# Mutations in a minibinder against a bacterial PIN domain-containing protein

The target is a bacterial PIN domain-containing protein.

Target sequence: MRLLLDTVILIYAVESPERLSKRAIAALENPENILELSAVSLSEIAIKTALGKLKVSAALARQAVEDLDIRILPYTAGHAFHLFDLPLHHSDPFDRQIIAQAMHERIPIVTCDEKFSLYNGIKLVW

Starting binder sequence: NEAEEELTPEQRREFRRRRREARRLIRRIREHGEEAVADVFEEARREPNGKARRTFMFELWRALR

Predicted complex (target, then binder):
Amino acid sequence: MRLLLDTVILIYAVESPERLSKRAIAALENPENILELSAVSLSEIAIKTALGKLKVSAALARQAVEDLDIRILPYTAGHAFHLFDLPLHHSDPFDRQIIAQAMHERIPIVTCDEKFSLYNGIKLVW
Amino acid sequence: NEAEEELTPEQRREFRRRRREARRLIRRIREHGEEAVADVFEEARREPNGKARRTFMFELWRALR
Repeated sequence: MRLLLDTVILIYAVESPERLSKRAIAALENPENILELSAVSLSEIAIKTALGKLKVSAALARQAVEDLDIRILPYTAGHAFHLFDLPLHHSDPFDRQIIAQAMHERIPIVTCDEKFSLYNGIKLVW
Repeated sequence: NEAEEELTPEQRREFRRRRREARRLIRRIREHGEEAVADVFEEARREPNGKARRTFMFELWRALR
């Protein structure tokens, strides 16, 4: 099954895997699952690291993606058009783009953010 | 266990082999301590199968807790 990772899940997997729930760990470990990370998450990490809000180098991000066999999900115009119809539950533009991708692709998202449950039809793993 | 149940017989044999190798790597950390950690992770990273490598990473991280 395809699983889209929220940005913070990648960070936890690299720096603080004890902060992942048992369900998240089981899902990430399962070889039948295809793990995906949005290209938007890479941009979020780069931007927040430049602002001093995160400390994740390009090398570390690349290594994490390789270590976990993560496939990068491109952000497309189709995803962006879905964003026009997205209810306004989040103000963070990165979160909104990732949620729009998950809904457009109809894939579950791995996230610790309970506010993601506010979107109808989205499936969460935590 | 749940992952093993969804695999073919060949995939199950390979999955079990990979898990035995992960246990060997964990034993090296326990025997040699913190100085072996970087070498063990570098060895695990050389695993060409991405799904097995992912499994190794989680098993190694659990062992360090």

Every structure here is a computed model of binder and target, and every outcome is a prediction drawn from those models, not a measurement.

## F58→E

The starting binder is the first template, the best design so far. What happens when its F58, in helix 3, becomes glutamate?

Result: The predicted effect is negative. An aromatic ring gives way to a charge, but neither binder is placed reliably on the target, so contacts cannot explain the decline.

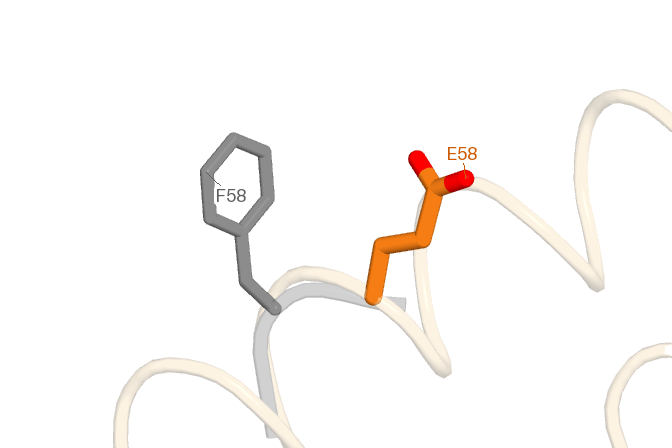
Binder F58→E, with the old side chain gray and the new one orange; target residues, blue in close-ups, are too distant to appear here. The close-ups each come from a single predicted structure, whose polar contacts are dashed; only those that persist from model to model count as bonds in the text.

## R45→K

Can lysine stand in for the binder's R45 in helix 2?

Result: This mutant comes out behind in the prediction. Lysine keeps the charge with fewer hydrogen-bond donors, though without a dependable model of either complex the cause stays open.

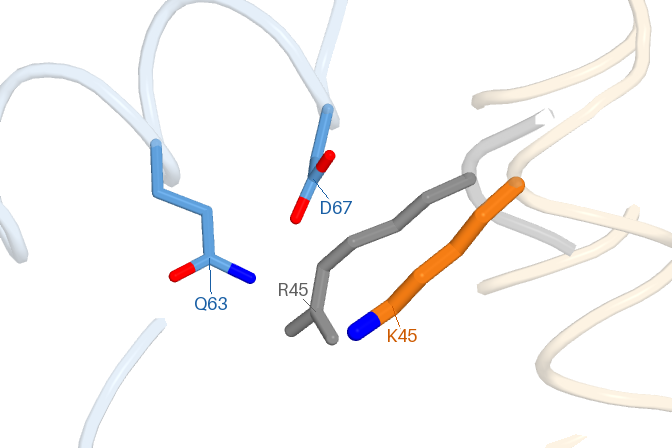
Binder R45→K beside target Q63 and D67.

## R53→S and R65→Q

What if the binder trades R53 in helix 3 for serine and its terminal R65 for glutamine?

Result: The pair is predicted to be deleterious. Two positive charges disappear together, and the docking remains too uncertain to blame either loss.

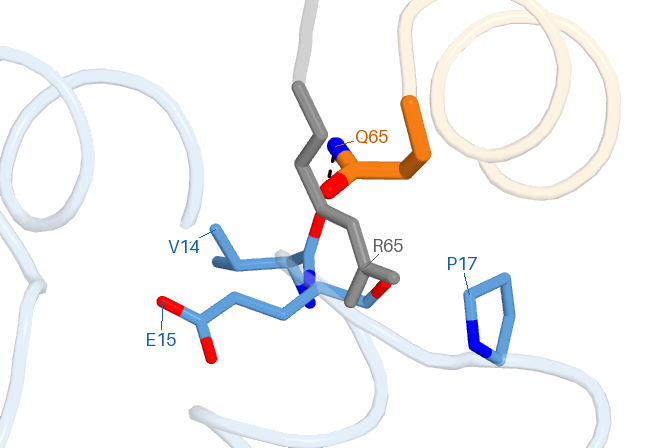
Binder R65→Q, overlaid near target V14, E15 and P17.

## A3→E

How does the binder fare with glutamate at A3, in its opening loop?

Result: The mutation is predicted to be roughly neutral, and the template stays. With neither version settled on the target, this says little about what the position prefers.

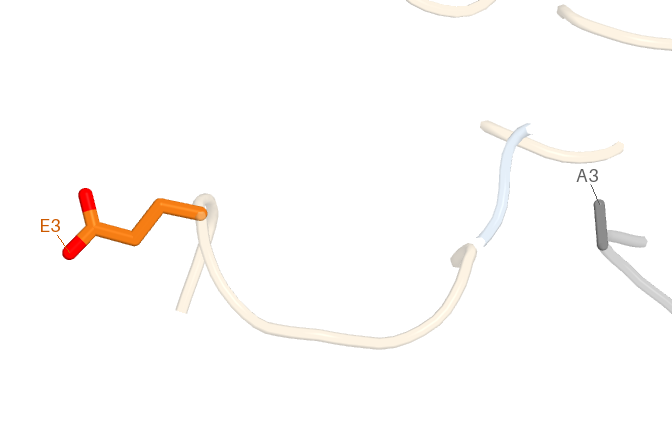
An overlay of binder A3→E, with no target residue near enough to draw.

## K51→H and W61→E

What follows from putting histidine at K51 and glutamate at W61, both in the binder's helix 3?

Result: The prediction puts this mutant behind. The helix loses a large aromatic surface and becomes more negative, but there are no trustworthy contacts to show which change matters.

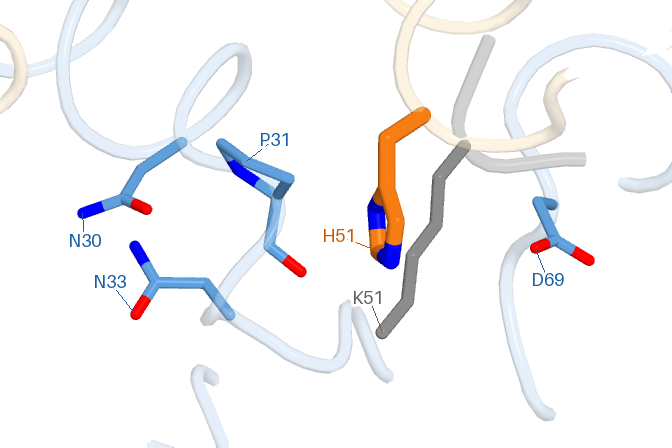
Binder K51→H among target N30, P31, N33 and D69.

## F15→V and F58→L

Two binder phenylalanines become smaller aliphatic residues, valine in helix 1 and leucine in helix 3. What is the effect?

Result: The predicted effect is strongly positive, and this mutant becomes the template. The binder now takes a well-defined position, with V15 against target P31 and L58 against target L28 and L68. Leucine may fit that nonpolar patch more easily than a rigid ring, while avoiding the charge of the earlier glutamate. This comparison alone cannot divide the credit between the mutations.

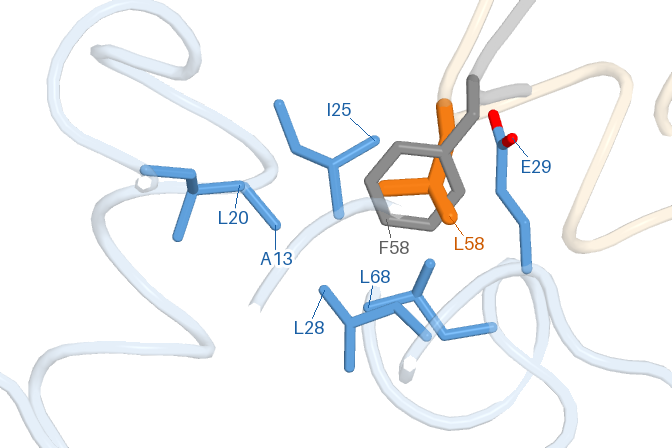
Binder F58→L with target residues including I25, L28 and L68.

## R54→M

What does methionine do in place of R54, in the new template's helix 3?

Result: It comes out far behind in the prediction. Binder R54 hydrogen-bonds to the backbone of target L28, N30 and N33 and rests against target L35 and L68. Methionine is long and nonpolar but cannot donate those bonds, which probably explains why the model no longer places the binder reliably.

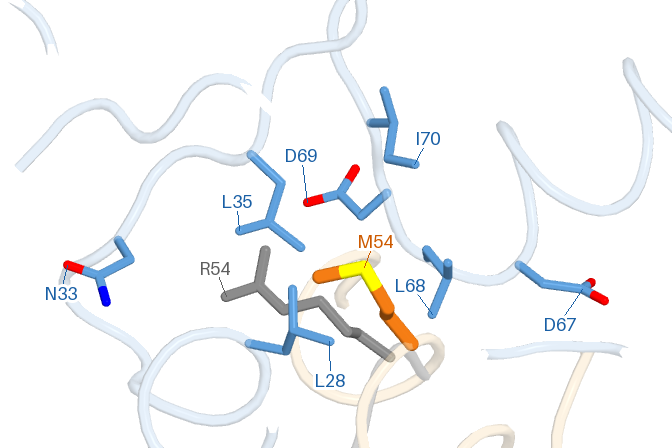
Binder R54→M, overlaid near target L28, N33, L35 and L68.

## R54→F and M57→N

Suppose binder R54 becomes phenylalanine while M57, a turn along the helix, becomes asparagine. How does the mutant compare?

Result: It is predicted to be highly deleterious, and its docking becomes uncertain. Phenylalanine cannot reproduce arginine's bonds to the target backbone, and the shorter, polar asparagine may miss methionine's contact with target D67. Losing R54 could be enough, though the two effects are not separated.

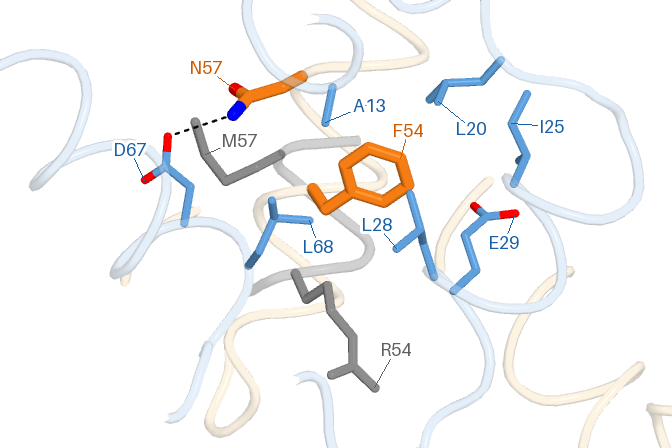
Binder R54→F and M57→N with target residues including L28, D67 and L68.

## R19→D and M57→W

What comes of aspartate at the binder's R19, in helix 1, together with tryptophan at M57?

Result: The predicted effect is sharply negative. In the template, R19 forms a salt bridge with target E29 and M57 lies against target D67; the mutant has no dependable placement. Aspartate could repel target E29, tryptophan could crowd the interface, or both.

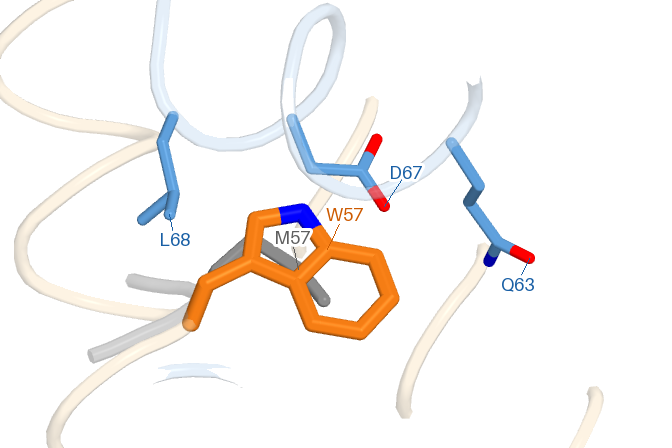
Binder M57→W near target Q63, D67 and L68.

## E6→G and R18→W

How does the binder respond to glycine at E6 in the opening loop and tryptophan at R18 in helix 1?

Result: This mutant comes out ahead in the prediction, and both mutations join the template. Where R18 only grazes target P31, W18 packs against it, a pairing that suits aromatic and proline rings. Binder position 6 has no lasting target contact before or after, but binder A3 now meets target A26, perhaps because glycine frees the loop. Either mutation may contribute.

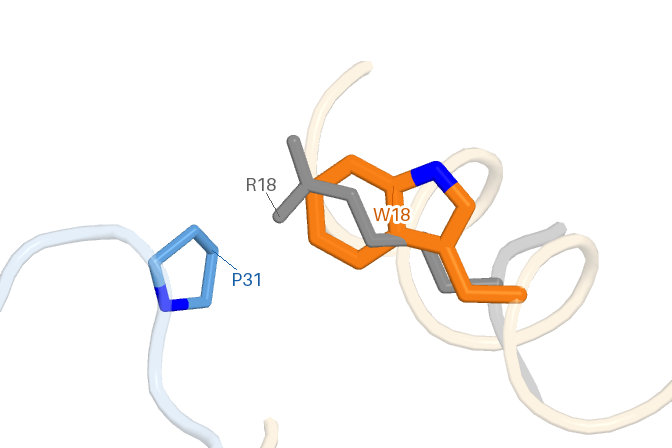
Binder R18→W beside target P31.

## E2→L and W18→K

What if the binder's loop residue E2 becomes leucine and W18 becomes lysine?

Result: The combination is predicted to be strongly deleterious. Binder L2 settles against target A26, which E2 only brushes, but K18 loses the hold on target P31. The salt bridge from binder R53 to target D69 also goes. These losses plausibly outweigh the new loop contact, although neither mutation is tested alone.

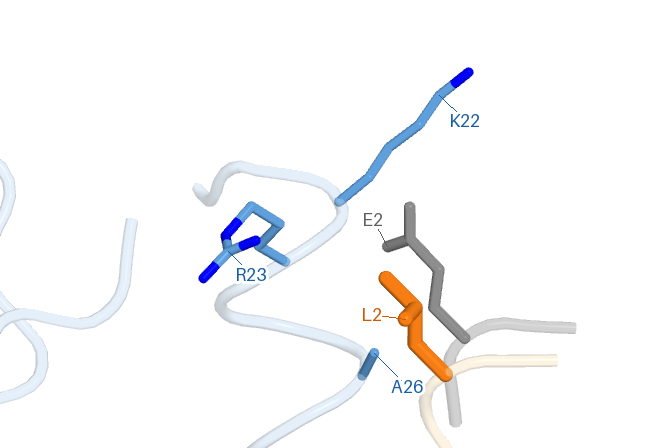
Binder E2→L with target K22, R23 and A26.

## R54→P

How does proline serve at the binder's R54, within helix 3?

Result: The prediction leaves it far behind the template, and the complex is no longer well defined. Proline cannot supply arginine's hydrogen bonds to the backbone of target L28, N30 and N33, and it may also distort the helix. Like methionine and phenylalanine before it, it lacks the donors this site seems to need.

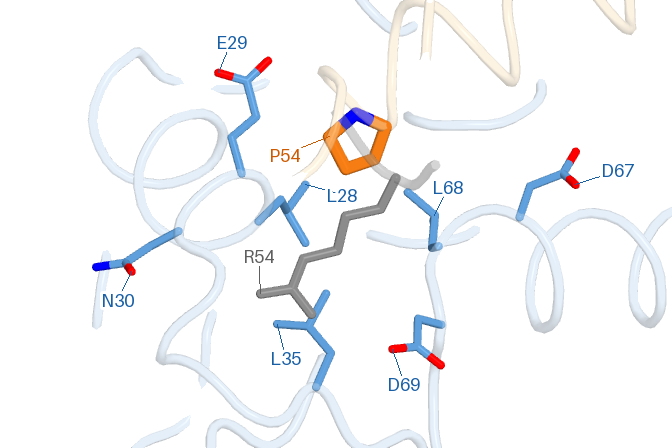
Binder R54→P with target residues including L28, N30, L35 and L68.

## A3→V and R65→Y

The binder changes near both ends, to valine at A3 and tyrosine at R65. Which way does the prediction move?

Result: The predicted effect is strongly negative. Binder V3 keeps the contact with target A26 and adds target E29, while binder R54 gains packing against target L28. Y65 still touches target P17 but lacks arginine's hydrogen bond to the backbone of target V14, and binder R62 loses its contact with that proline. The losses may outweigh the gains, or valine may itself fit poorly.

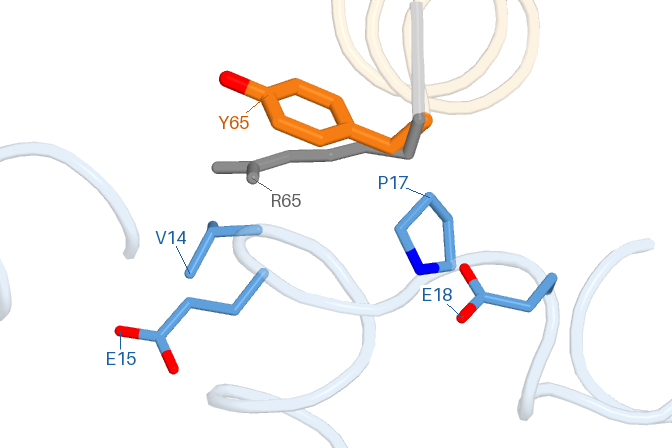
Binder R65→Y beside target V14, E15, P17 and E18.

## V15→F

What happens when V15, in the binder's helix 1, returns to phenylalanine?

Result: The mutation is predicted to be beneficial and enters the template. Valine touches only target P31, whereas the larger ring also covers target E29. That glutamate switches its salt bridge from binder R19 to R62, and binder A3 gains a backbone hydrogen bond to target N30. The result suggests that F58→L drives the earlier paired gain, although the template has changed since.

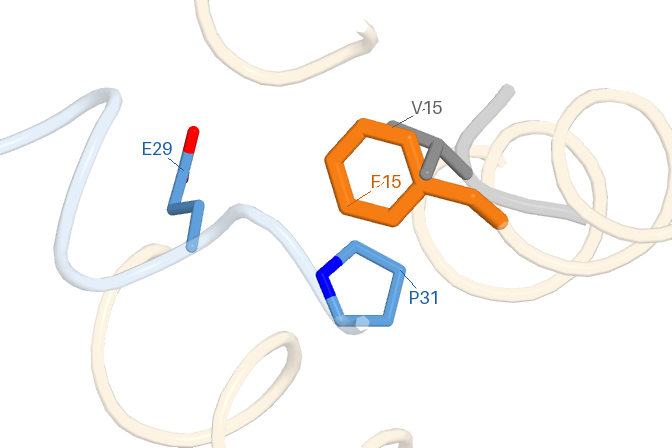
Binder V15→F next to target E29 and P31.

## A3→L and K51→G

How do leucine at the binder's A3 and glycine at K51, in helix 3, fare together?

Result: They come out far behind in the prediction. L3 stays against target A26 but loses the backbone bond to target N30. K51 packs against target P31 and hydrogen-bonds to its backbone; glycine does neither and merely skims target D69. Either lost hold could matter, as could glycine's tendency to loosen helices.

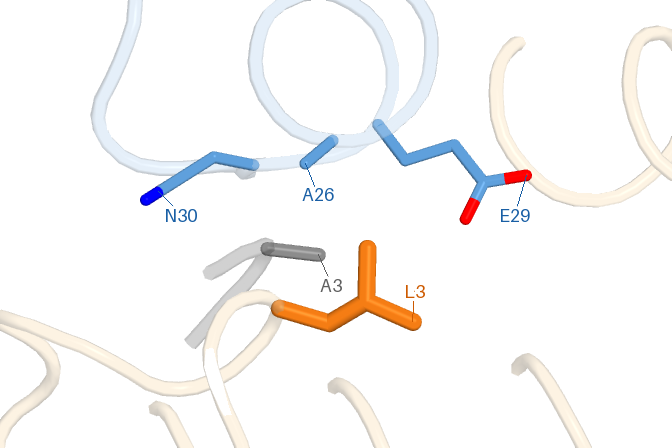
Binder A3→L with target A26, E29 and N30.

## R45→A and R62→K

What is the effect of alanine at the binder's R45 in helix 2 and lysine at R62 in helix 3?

Result: A large negative effect is predicted, and the binder's placement becomes unreliable. R45 lies along target Q63 and D67 and forms a salt bridge with the latter, which alanine cannot do. R62 rests on target P17 and I25 and pairs with target E29; lysine keeps the charge but changes the reach and shape. The share of each mutation is unknown.

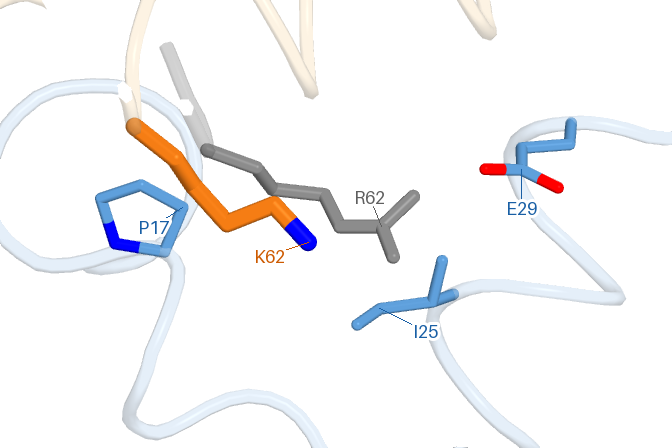
Binder R62→K among target P17, I25 and E29.

## F15→E

What does glutamate do in place of the binder's F15 in helix 1?

Result: It is predicted to be severely deleterious. E15 hardly reaches target E29 and P31, both of which the ring covers, and binder E5 loses its backbone hydrogen bond to target N30. The salt bridge from binder R19 to target E29 returns without making up the difference. Lost nonpolar packing and an acid placed near another acid are the likely costs.

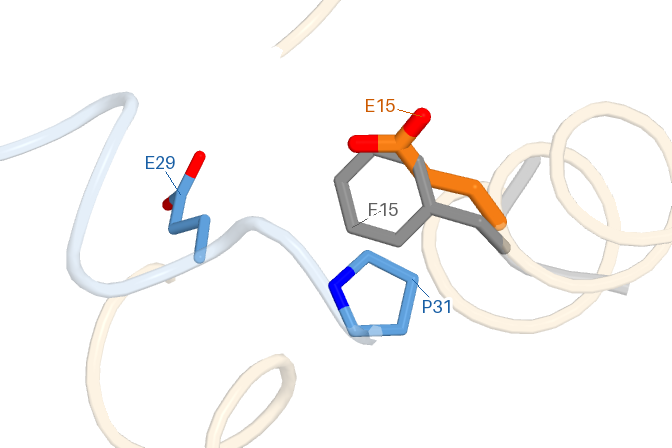
Binder F15→E next to target E29 and P31.

## A3→G and R45→I

Where does a mutant stand with glycine at the binder's loop position A3 and isoleucine at R45 in helix 2?

Result: It falls far behind in the prediction, with no settled position on the target. Glycine removes the methyl group available to pack against target A26, and isoleucine cannot form a salt bridge with target D67. All the R45 replacements appear in losing mutants, which hints at a preference for arginine, but glycine may also contribute here.

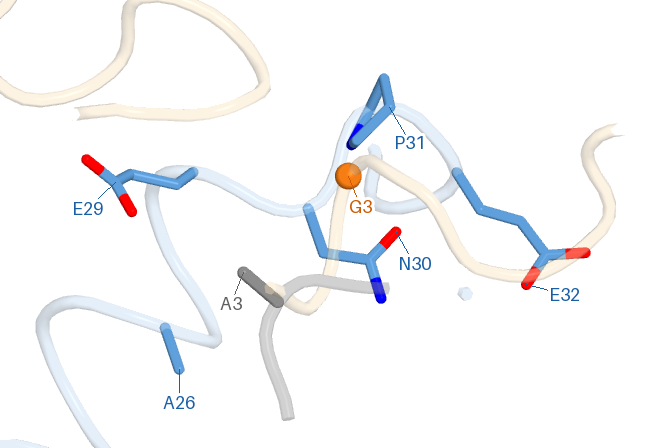
Binder A3→G, overlaid near target A26, E29, N30 and P31.

## The best design and what the predictions favor

The best design is the template reached with V15→F. It differs from the start by E6→G, R18→W and F58→L, and comes out far ahead of it in the prediction, with a confidently modelled interface.

Final binder sequence: NEAEEGLTPEQRREFRRWRREARRLIRRIREHGEEAVADVFEEARREPNGKARRTFMLELWRALR

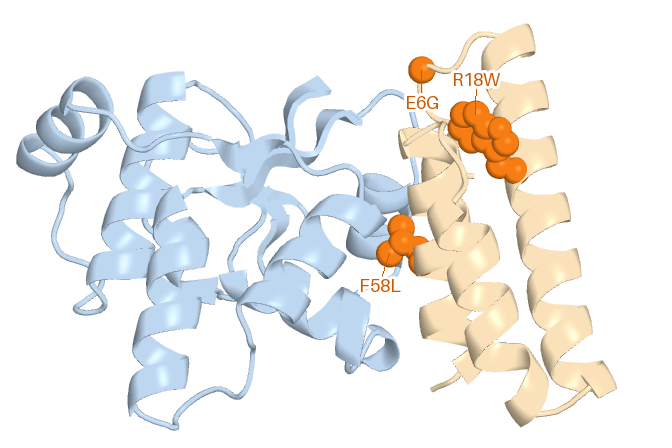
The whole final complex, with the target pale blue, the binder pale orange and the side chains that differ from the start as orange spheres.

The predictions favor an interface built on the binder's helix 3. The clearest requirement is arginine at position 54, which bonds to the backbone of target L28, N30 and N33. Position 58 appears to suit leucine, against target L28, E29 and L68. Beside it, binder M57 meets target D67, and W61 covers target A13, V14, D67 and L68, though neither is mutated alone.

Around target P31, the predictions favor aromatic side chains from helix 1: phenylalanine at binder position 15 and, on evidence from paired mutations, tryptophan at 18. Binder L7 and K51 touch the same proline. In the binder's opening loop, A3 and E5 make backbone hydrogen bonds to target N30, and alanine seems a suitable size at position 3.

Binder arginines answer the target's acids, with R45 pairing with target D67, R53 with target D69 and R62 with target E29, while binder R65 rests on target P17 and E18. The predictions argue against replacing these arginines, mostly on paired evidence. They argue more directly against nonpolar residues or proline at binder position 54, and against glutamate at binder positions 15 and 58.